Nanobody design against UPF0102 protein THIX_20807

The target was UPF0102 protein THIX_20807 from Burkholderiales.

Target sequence: MEDVGDMRQDPAKAATRPPGQVGALAEDAAWNYLQRQGLQLVERNYRVRGGEIDIIARDSKGPLVFVEVRARASAAFGGASASVDARKRARILLAARHYLMRFPGEMACRFDVVAIEGGQLHWIRDAFDADG

Starting nanobody, numbered sequentially along the chain: QVQLVESGGGLVQAGASLRLSCAASGSGSISNSPDTGWYRQAPGKQRELVAAIDSILNKPNYADSVKGRFTISRDRAKNMVYLQMNSLKPEDTAVYYCNFLIRVSSYWRMSWGQGTQVTVSS

Predicted structure:
Amino acid sequence: MEDVGDMRQDPAKAATRPPGQVGALAEDAAWNYLQRQGLQLVERNYRVRGGEIDIIARDSKGPLVFVEVRARASAAFGGASASVDARKRARILLAARHYLMRFPGEMACRFDVVAIEGGQLHWIRDAFDADG
Amino acid sequence: QVQLVESGGGLVQAGASLRLSCAASGSGSISNSPDTGWYRQAPGKQRELVAAIDSILNKPNYADSVKGRFTISRDRAKNMVYLQMNSLKPEDTAVYYCNFLIRVSSYWRMSWGQGTQVTVSS
Repeated sequence: MEDVGDMRQDPAKAATRPPGQVGALAEDAAWNYLQRQGLQLVERNYRVRGGEIDIIARDSKGPLVFVEVRARASAAFGGASASVDARKRARILLAARHYLMRFPGEMACRFDVVAIEGGQLHWIRDAFDADG
Repeated sequence: QVQLVESGGGLVQAGASLRLSCAASGSGSISNSPDTGWYRQAPGKQRELVAAIDSILNKPNYADSVKGRFTISRDRAKNMVYLQMNSLKPEDTAVYYCNFLIRVSSYWRMSWGQGTQVTVSS
């Protein structure tokens, strides 16, 4: 048993929350996981008019990582990257464009998804398809 | 790398129109529907987003200060992005930059042009 002592003992309740709404516990779990994987926190809950990003992090010597946190029981159905609808992706991109304005030069970035489903956490790296 | 060159700036009187152009060229992969935007920076102020077209919904988005006056468009075949600026005001005076947010291998990169000056006199 790998998840002893965690007060978040009912992932099914998290999975029934409305789409796009993630509780503070789910975001904390996502960040704790990503931190253990070596990412460095930049900012959480970045919001602009028309857009939002749950977690902004850096891969140690790599790009900025913009992370969407989702809690769904069925994220494995159709793949997590396929389940982030177009409107949500557009909102994330708008927020990222606003955030990237603070850098005077070119800045590399990546868009990841952390899906929490059935009490398990899945990190989908580079979850946004290139459409080119 | 992708190179971006803005043109079409100048000095105009309030109420006039200008059309800015941004040409993208260079080596590497460029999406047929690149995520593009126009930004501006006035002296002593922070850079602000003016207009953008996302690569997902292909839908323009505008800053509140320019809605109804400015129109962003693009010509995908020529890798050109335009900003039509109507009913210009002195507060629109700034250096205008275009950028592309494009996929490069396993990540995205935001590339910037060098800018074109727009000055609106009263």

All structures and binding effects were predicted by computation, and none was measured.

The first mutant carried I56V in CDR2, where Ile56 had packed against the target's helical residues Ala86, Arg89 and Leu93. The calculation was indifferent to it. Valine kept only Ala86, while binder Pro34, Asp54 and Leu101 picked up contacts that may have offset the loss. The starting design remained the current lead.

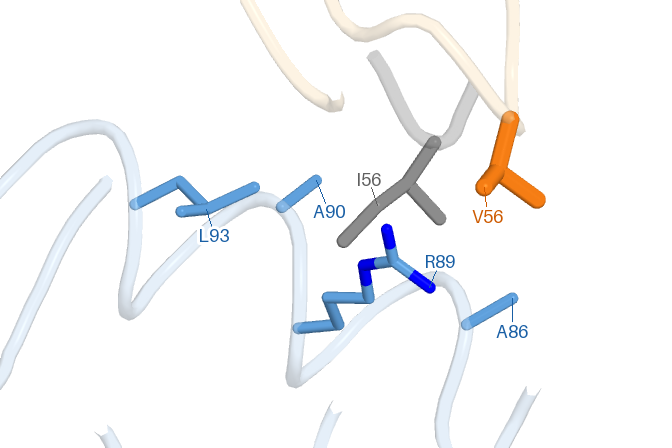
I56V beside target Ala86, Arg89, Ala90 and Leu93, with the old side chain gray, the new one orange and target residues blue. Each close-up shows one of several predicted models, with close polar atoms joined by dashes; the text counts only contacts that most of the models share.

W108A replaced a CDR3 tryptophan that lay against target Cys109, Phe111, Phe128, Asp129 and Ala130 and made a backbone hydrogen bond with Cys109. This mutant underperformed badly in silico, and the model could not place it reliably. A methyl group presumably could not cover the largely nonpolar surface that the indole had occupied.

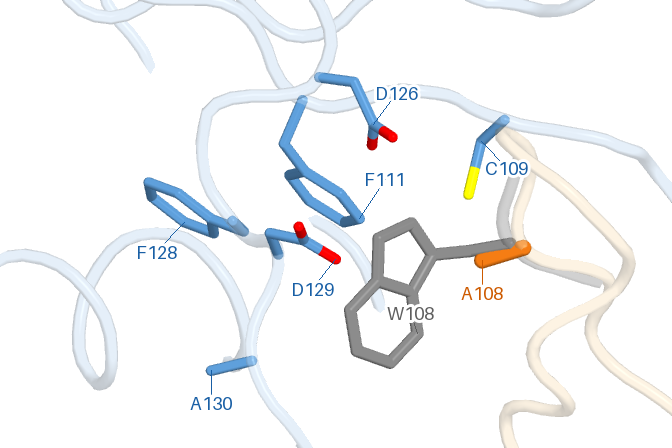
W108A with target Cys109, Phe111, Asp126, Phe128, Asp129 and Ala130.

L101R changed a CDR3 leucine that only grazed target Leu93, Arg97 and Cys109. It was strongly disfavored by the calculation. No trustworthy complex emerged, but a long, positive side chain would plausibly fit poorly among nonpolar groups and beside Arg97.

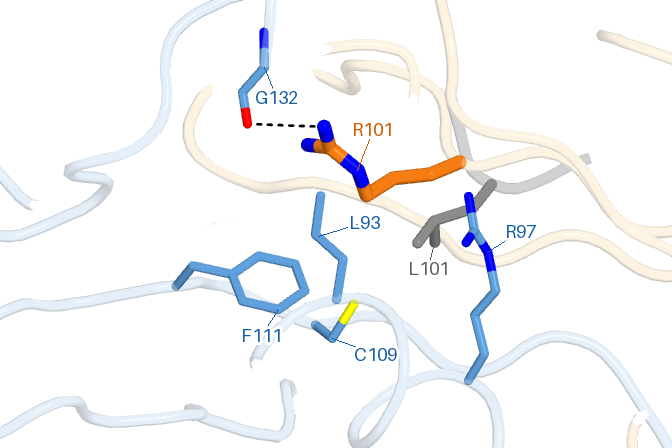
L101R with target Leu93, Arg97, Cys109, Phe111 and Gly132.

In CDR2, L57I altered a leucine resting on target Ala86, Arg87 and Ala90. The substitution was computed to be neutral and was not kept. Isoleucine touched the same residues, although binder Ile56 lost target Leu93, suggesting that either isomer could cover this stretch of helix.

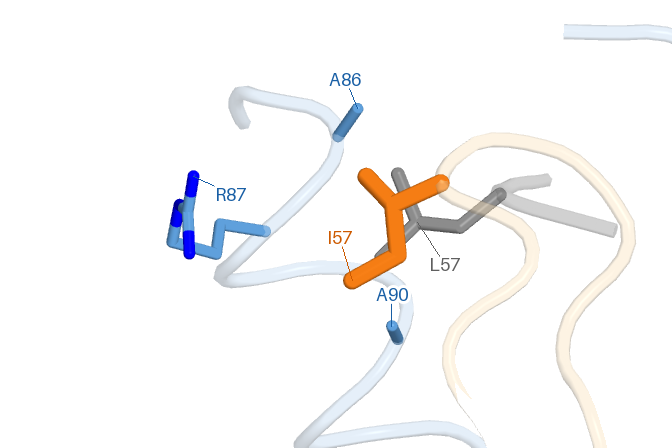
L57I with target Ala86, Arg87 and Ala90.

D35E lengthened a CDR1 aspartate that had only marginal contact with target Leu93 and Arg97. The mutant performed on a par with the current lead in silico. Glutamate packed against both residues and preserved the negative charge near Arg97, but contacts elsewhere were both gained and lost, with no net benefit.

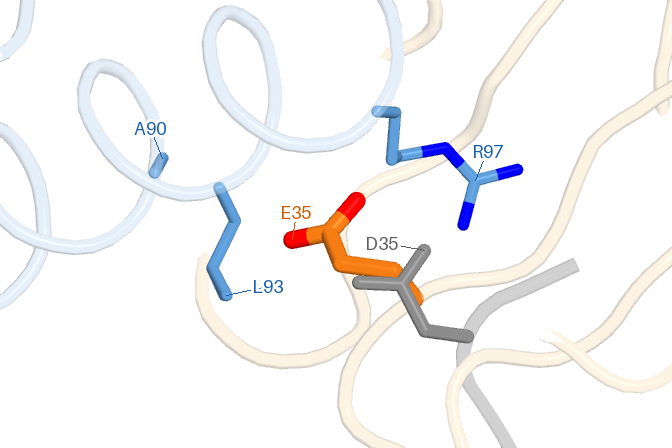
D35E with target Ala90, Leu93 and Arg97.

R103K exchanged one basic residue for another in CDR3. Arg103 had formed a salt bridge with target Asp126, hydrogen-bonded to the Phe128 backbone and packed on Ala130. The mutant outperformed the starting design in silico and became the current lead. Lysine retained these interactions and added packing on target Asp129, though binder Arg109 stopped packing on target Glu106. Its slimmer tip may have fitted this acidic loop better.

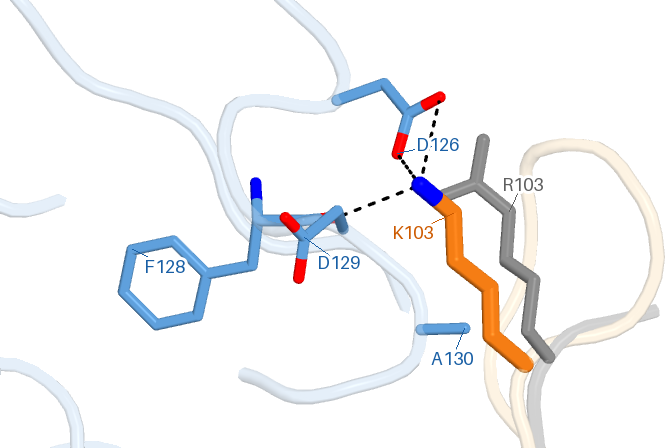
R103K with target Asp126, Phe128, Asp129 and Ala130.

W108A was then made on the Lys103 background, where Trp108 still covered target Cys109, Phe111 and the loop from Phe128 to Ala130. By the model, the mutant was far less likely to bind. Alanine kept the backbone hydrogen bond to Cys109 but none of the packing, and new contacts from binder Ser55 and Leu101 did not compensate. The side chain itself therefore seemed essential.

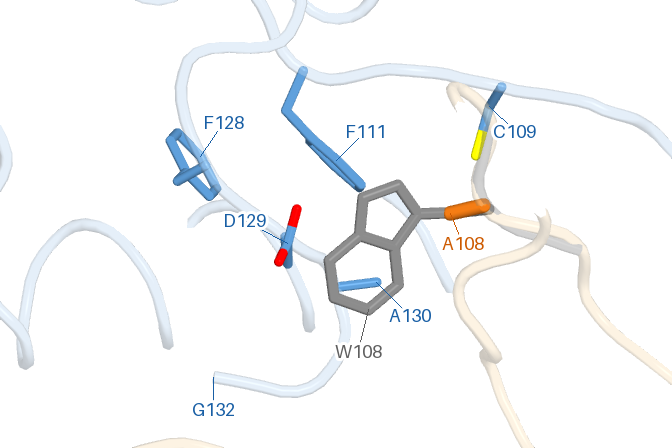
W108A with target Cys109, Phe111, Phe128, Asp129, Ala130 and Gly132.

Next door in CDR3, Y107A removed a ring that packed on target Pro63 and Arg110. It was computed to be unfavorable. Alanine merely brushed target Ala108 and Cys109, and binder Ile56 lost target Ala90 and Leu93. Alanine was probably too small to pack usefully against these strands.

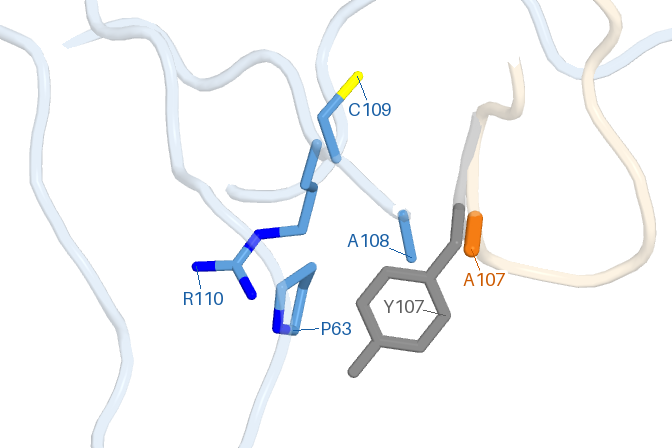
Y107A with target Pro63, Ala108, Cys109 and Arg110.

G37D added an acidic side chain to a CDR1 glycine that scarcely touched target Arg97. The calculation disfavored it. Aspartate did pack on Arg97 and form a salt bridge with it, but binder Ile56 and Leu57 lost contacts with target Leu93 and Ala90. The added bulk may have disturbed helix packing, or burying the charge may have cost more than the salt bridge repaid.

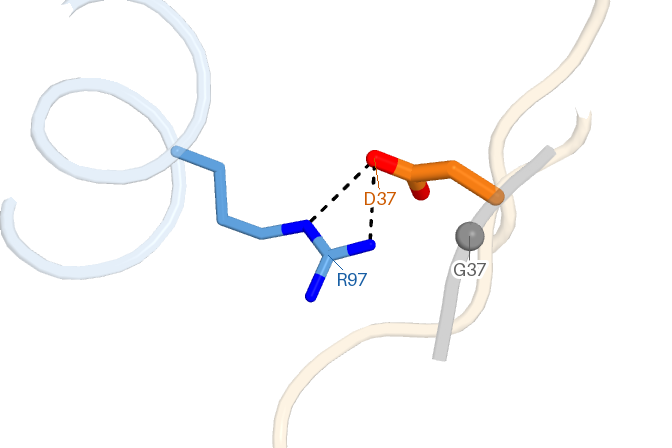
G37D with target Arg97.

L101Q substituted an amide for the CDR3 leucine, which packed on target Arg97 in the current lead. The mutant underperformed by a wide margin in silico and yielded no dependable binding geometry. Since neutral glutamine fared as poorly as arginine, the loss of hydrophobic character was a likelier explanation than charge alone.

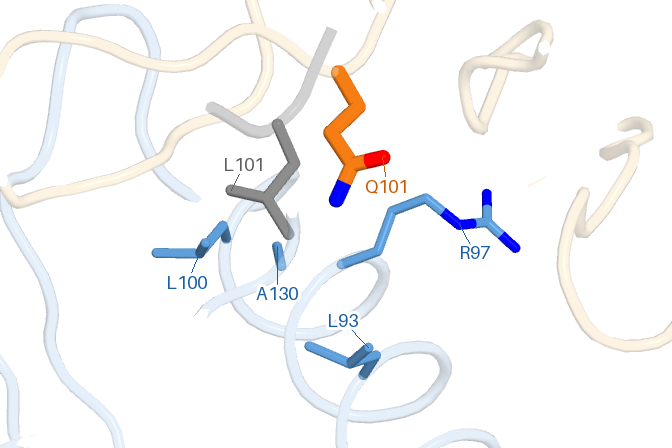
L101Q with target Leu93, Arg97, Leu100 and Ala130.

Y107V put a branched side chain in place of the tyrosine lying on target Pro63 and Arg110. By the model, it was about as likely to bind as the current lead, which stayed unchanged. Valine packed on target Ala108 instead, and a like-charge approach between binder Lys67 and target Arg49 disappeared. Set beside alanine, this suggested that the position needed some bulk but no aromatic ring.

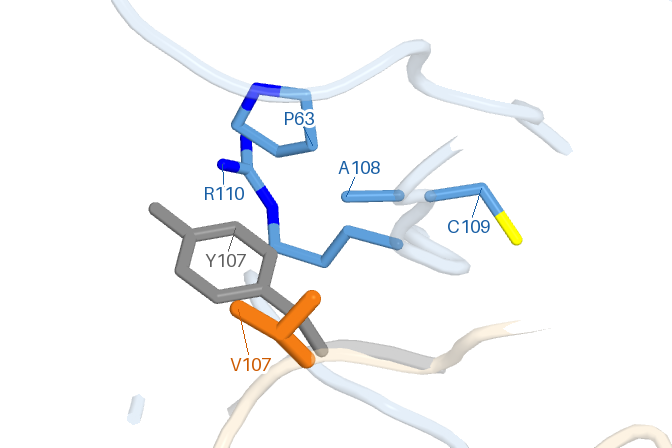
Y107V with target Pro63, Ala108, Cys109 and Arg110.

R109Y replaced a CDR3 arginine that now packed on target Ala108. The substitution was neither favored nor disfavored, and was set aside. Tyrosine made the same contact, so the positive charge appeared dispensable on this background.

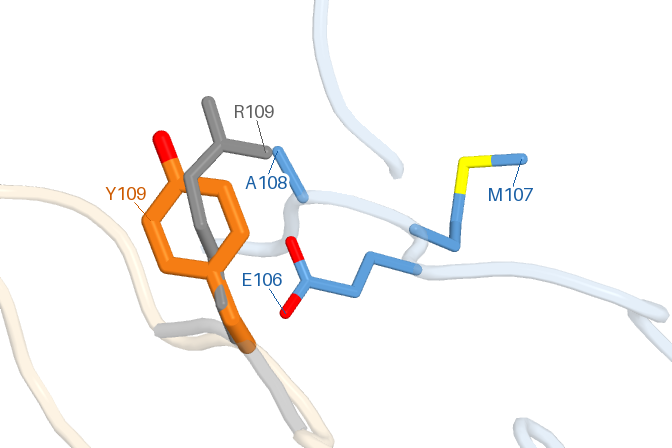
R109Y with target Glu106, Met107 and Ala108.

S111Q enlarged a CDR3 serine that was by then only loosely in touch with target Glu106. It was computed to be favorable, and R103K/S111Q became the current lead. Glutamine made no persistent contact with the target, so its contacts did not explain the gain.

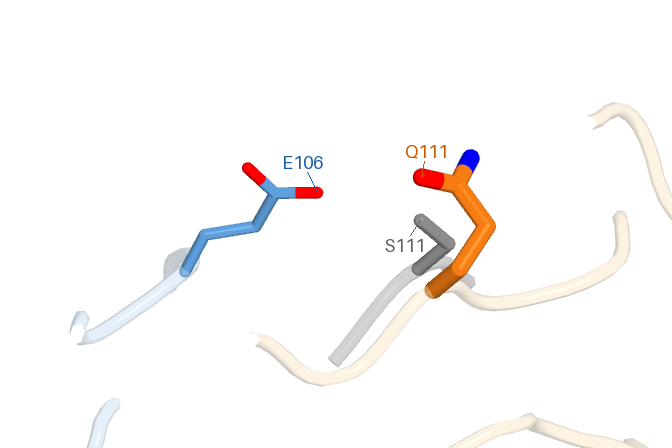
S111Q with target Glu106.

W108A was tested on this new lead, in which Trp108 packed on target Leu93, Cys109, Phe111, Phe128 and Ala130. The calculation heavily disfavored it. Alanine again retained only the backbone bond to Cys109, and binder Lys103 lost its hydrogen bond to target Phe128. The tryptophan may thus have also helped position the rest of CDR3.

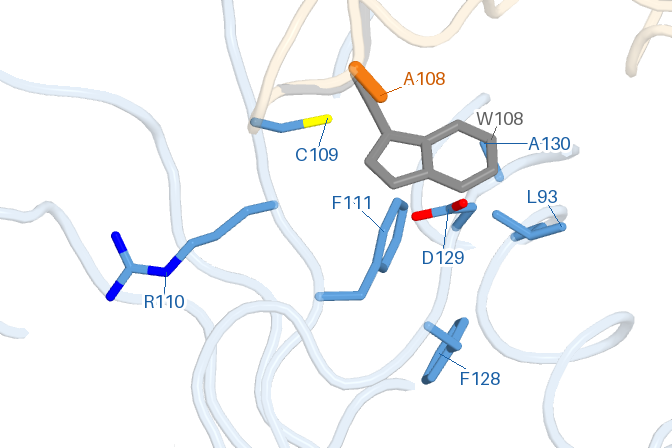
W108A with target Leu93, Cys109, Arg110, Phe111, Phe128, Asp129 and Ala130.

D35L made CDR1 position 35 nonpolar. In the current lead, Asp35 engaged target Arg97 through a salt bridge and a backbone hydrogen bond. The mutant was much less likely to bind, by the model. Leucine packed on Arg97 but kept neither polar interaction, and binder Leu49 and Asn61 lost target His98 and Leu94. Since glutamate had been tolerated earlier, the negative charge was probably what mattered.

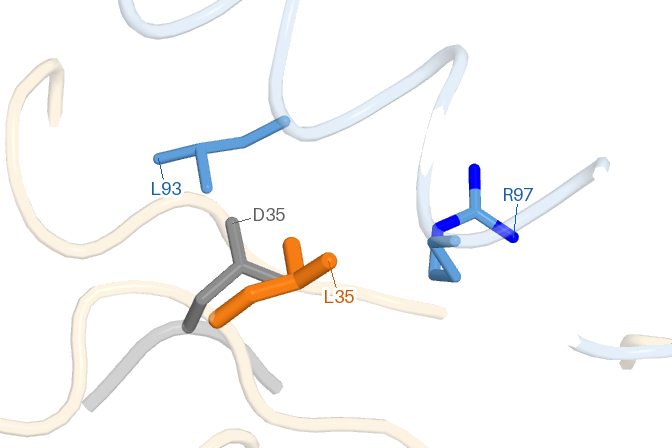
D35L with target Leu93 and Arg97.

F100L trimmed a CDR3 phenylalanine that only skimmed target Arg97. It performed about as well as the current lead in silico and was not adopted. Leucine's contact was equally faint, so the ring apparently contributed little to the interface.

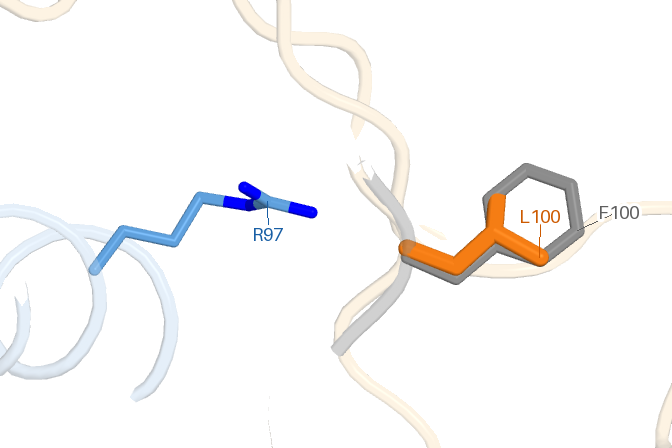
F100L with target Arg97.

The best design overall was R103K/S111Q, which far outperformed the starting nanobody in silico and had a confidently predicted interface.

Its sequence: QVQLVESGGGLVQAGASLRLSCAASGSGSISNSPDTGWYRQAPGKQRELVAAIDSILNKPNYADSVKGRFTISRDRAKNMVYLQMNSLKPEDTAVYYCNFLIKVSSYWRMQWGQGTQVTVSS

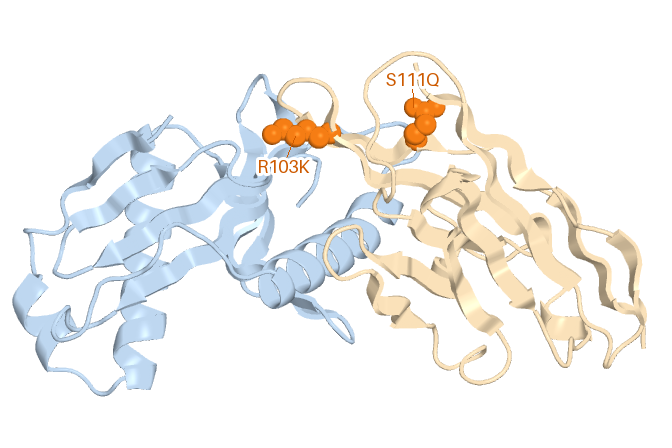
The final complex, with the target pale blue, the binder pale orange and the side chains changed by R103K/S111Q as orange spheres.

The predictions favored a binder with a large aromatic anchor, Trp108, covering target Leu93, Cys109, Phe111, Phe128 and Ala130 while bonding to the Cys109 backbone. They favored an acid at binder position 35 facing target Arg97, which was also hydrogen-bonded by binder Tyr39 and Asn99 and packed against by Leu49 and Met110, although those positions were not varied. Hydrophobic leucine was preferred at binder position 101, lysine at 103 opposite target Asp126, and, for unclear reasons, glutamine at 111. Branched aliphatic residues at binder positions 56 and 57 suited the target helix around Ala86, and tyrosine or valine served at 107.

The calculation disfavored alanine at binder position 107 or 108, polar or charged residues at 101, leucine in place of the acid at 35, and aspartate in place of Gly37, even though it made a salt bridge.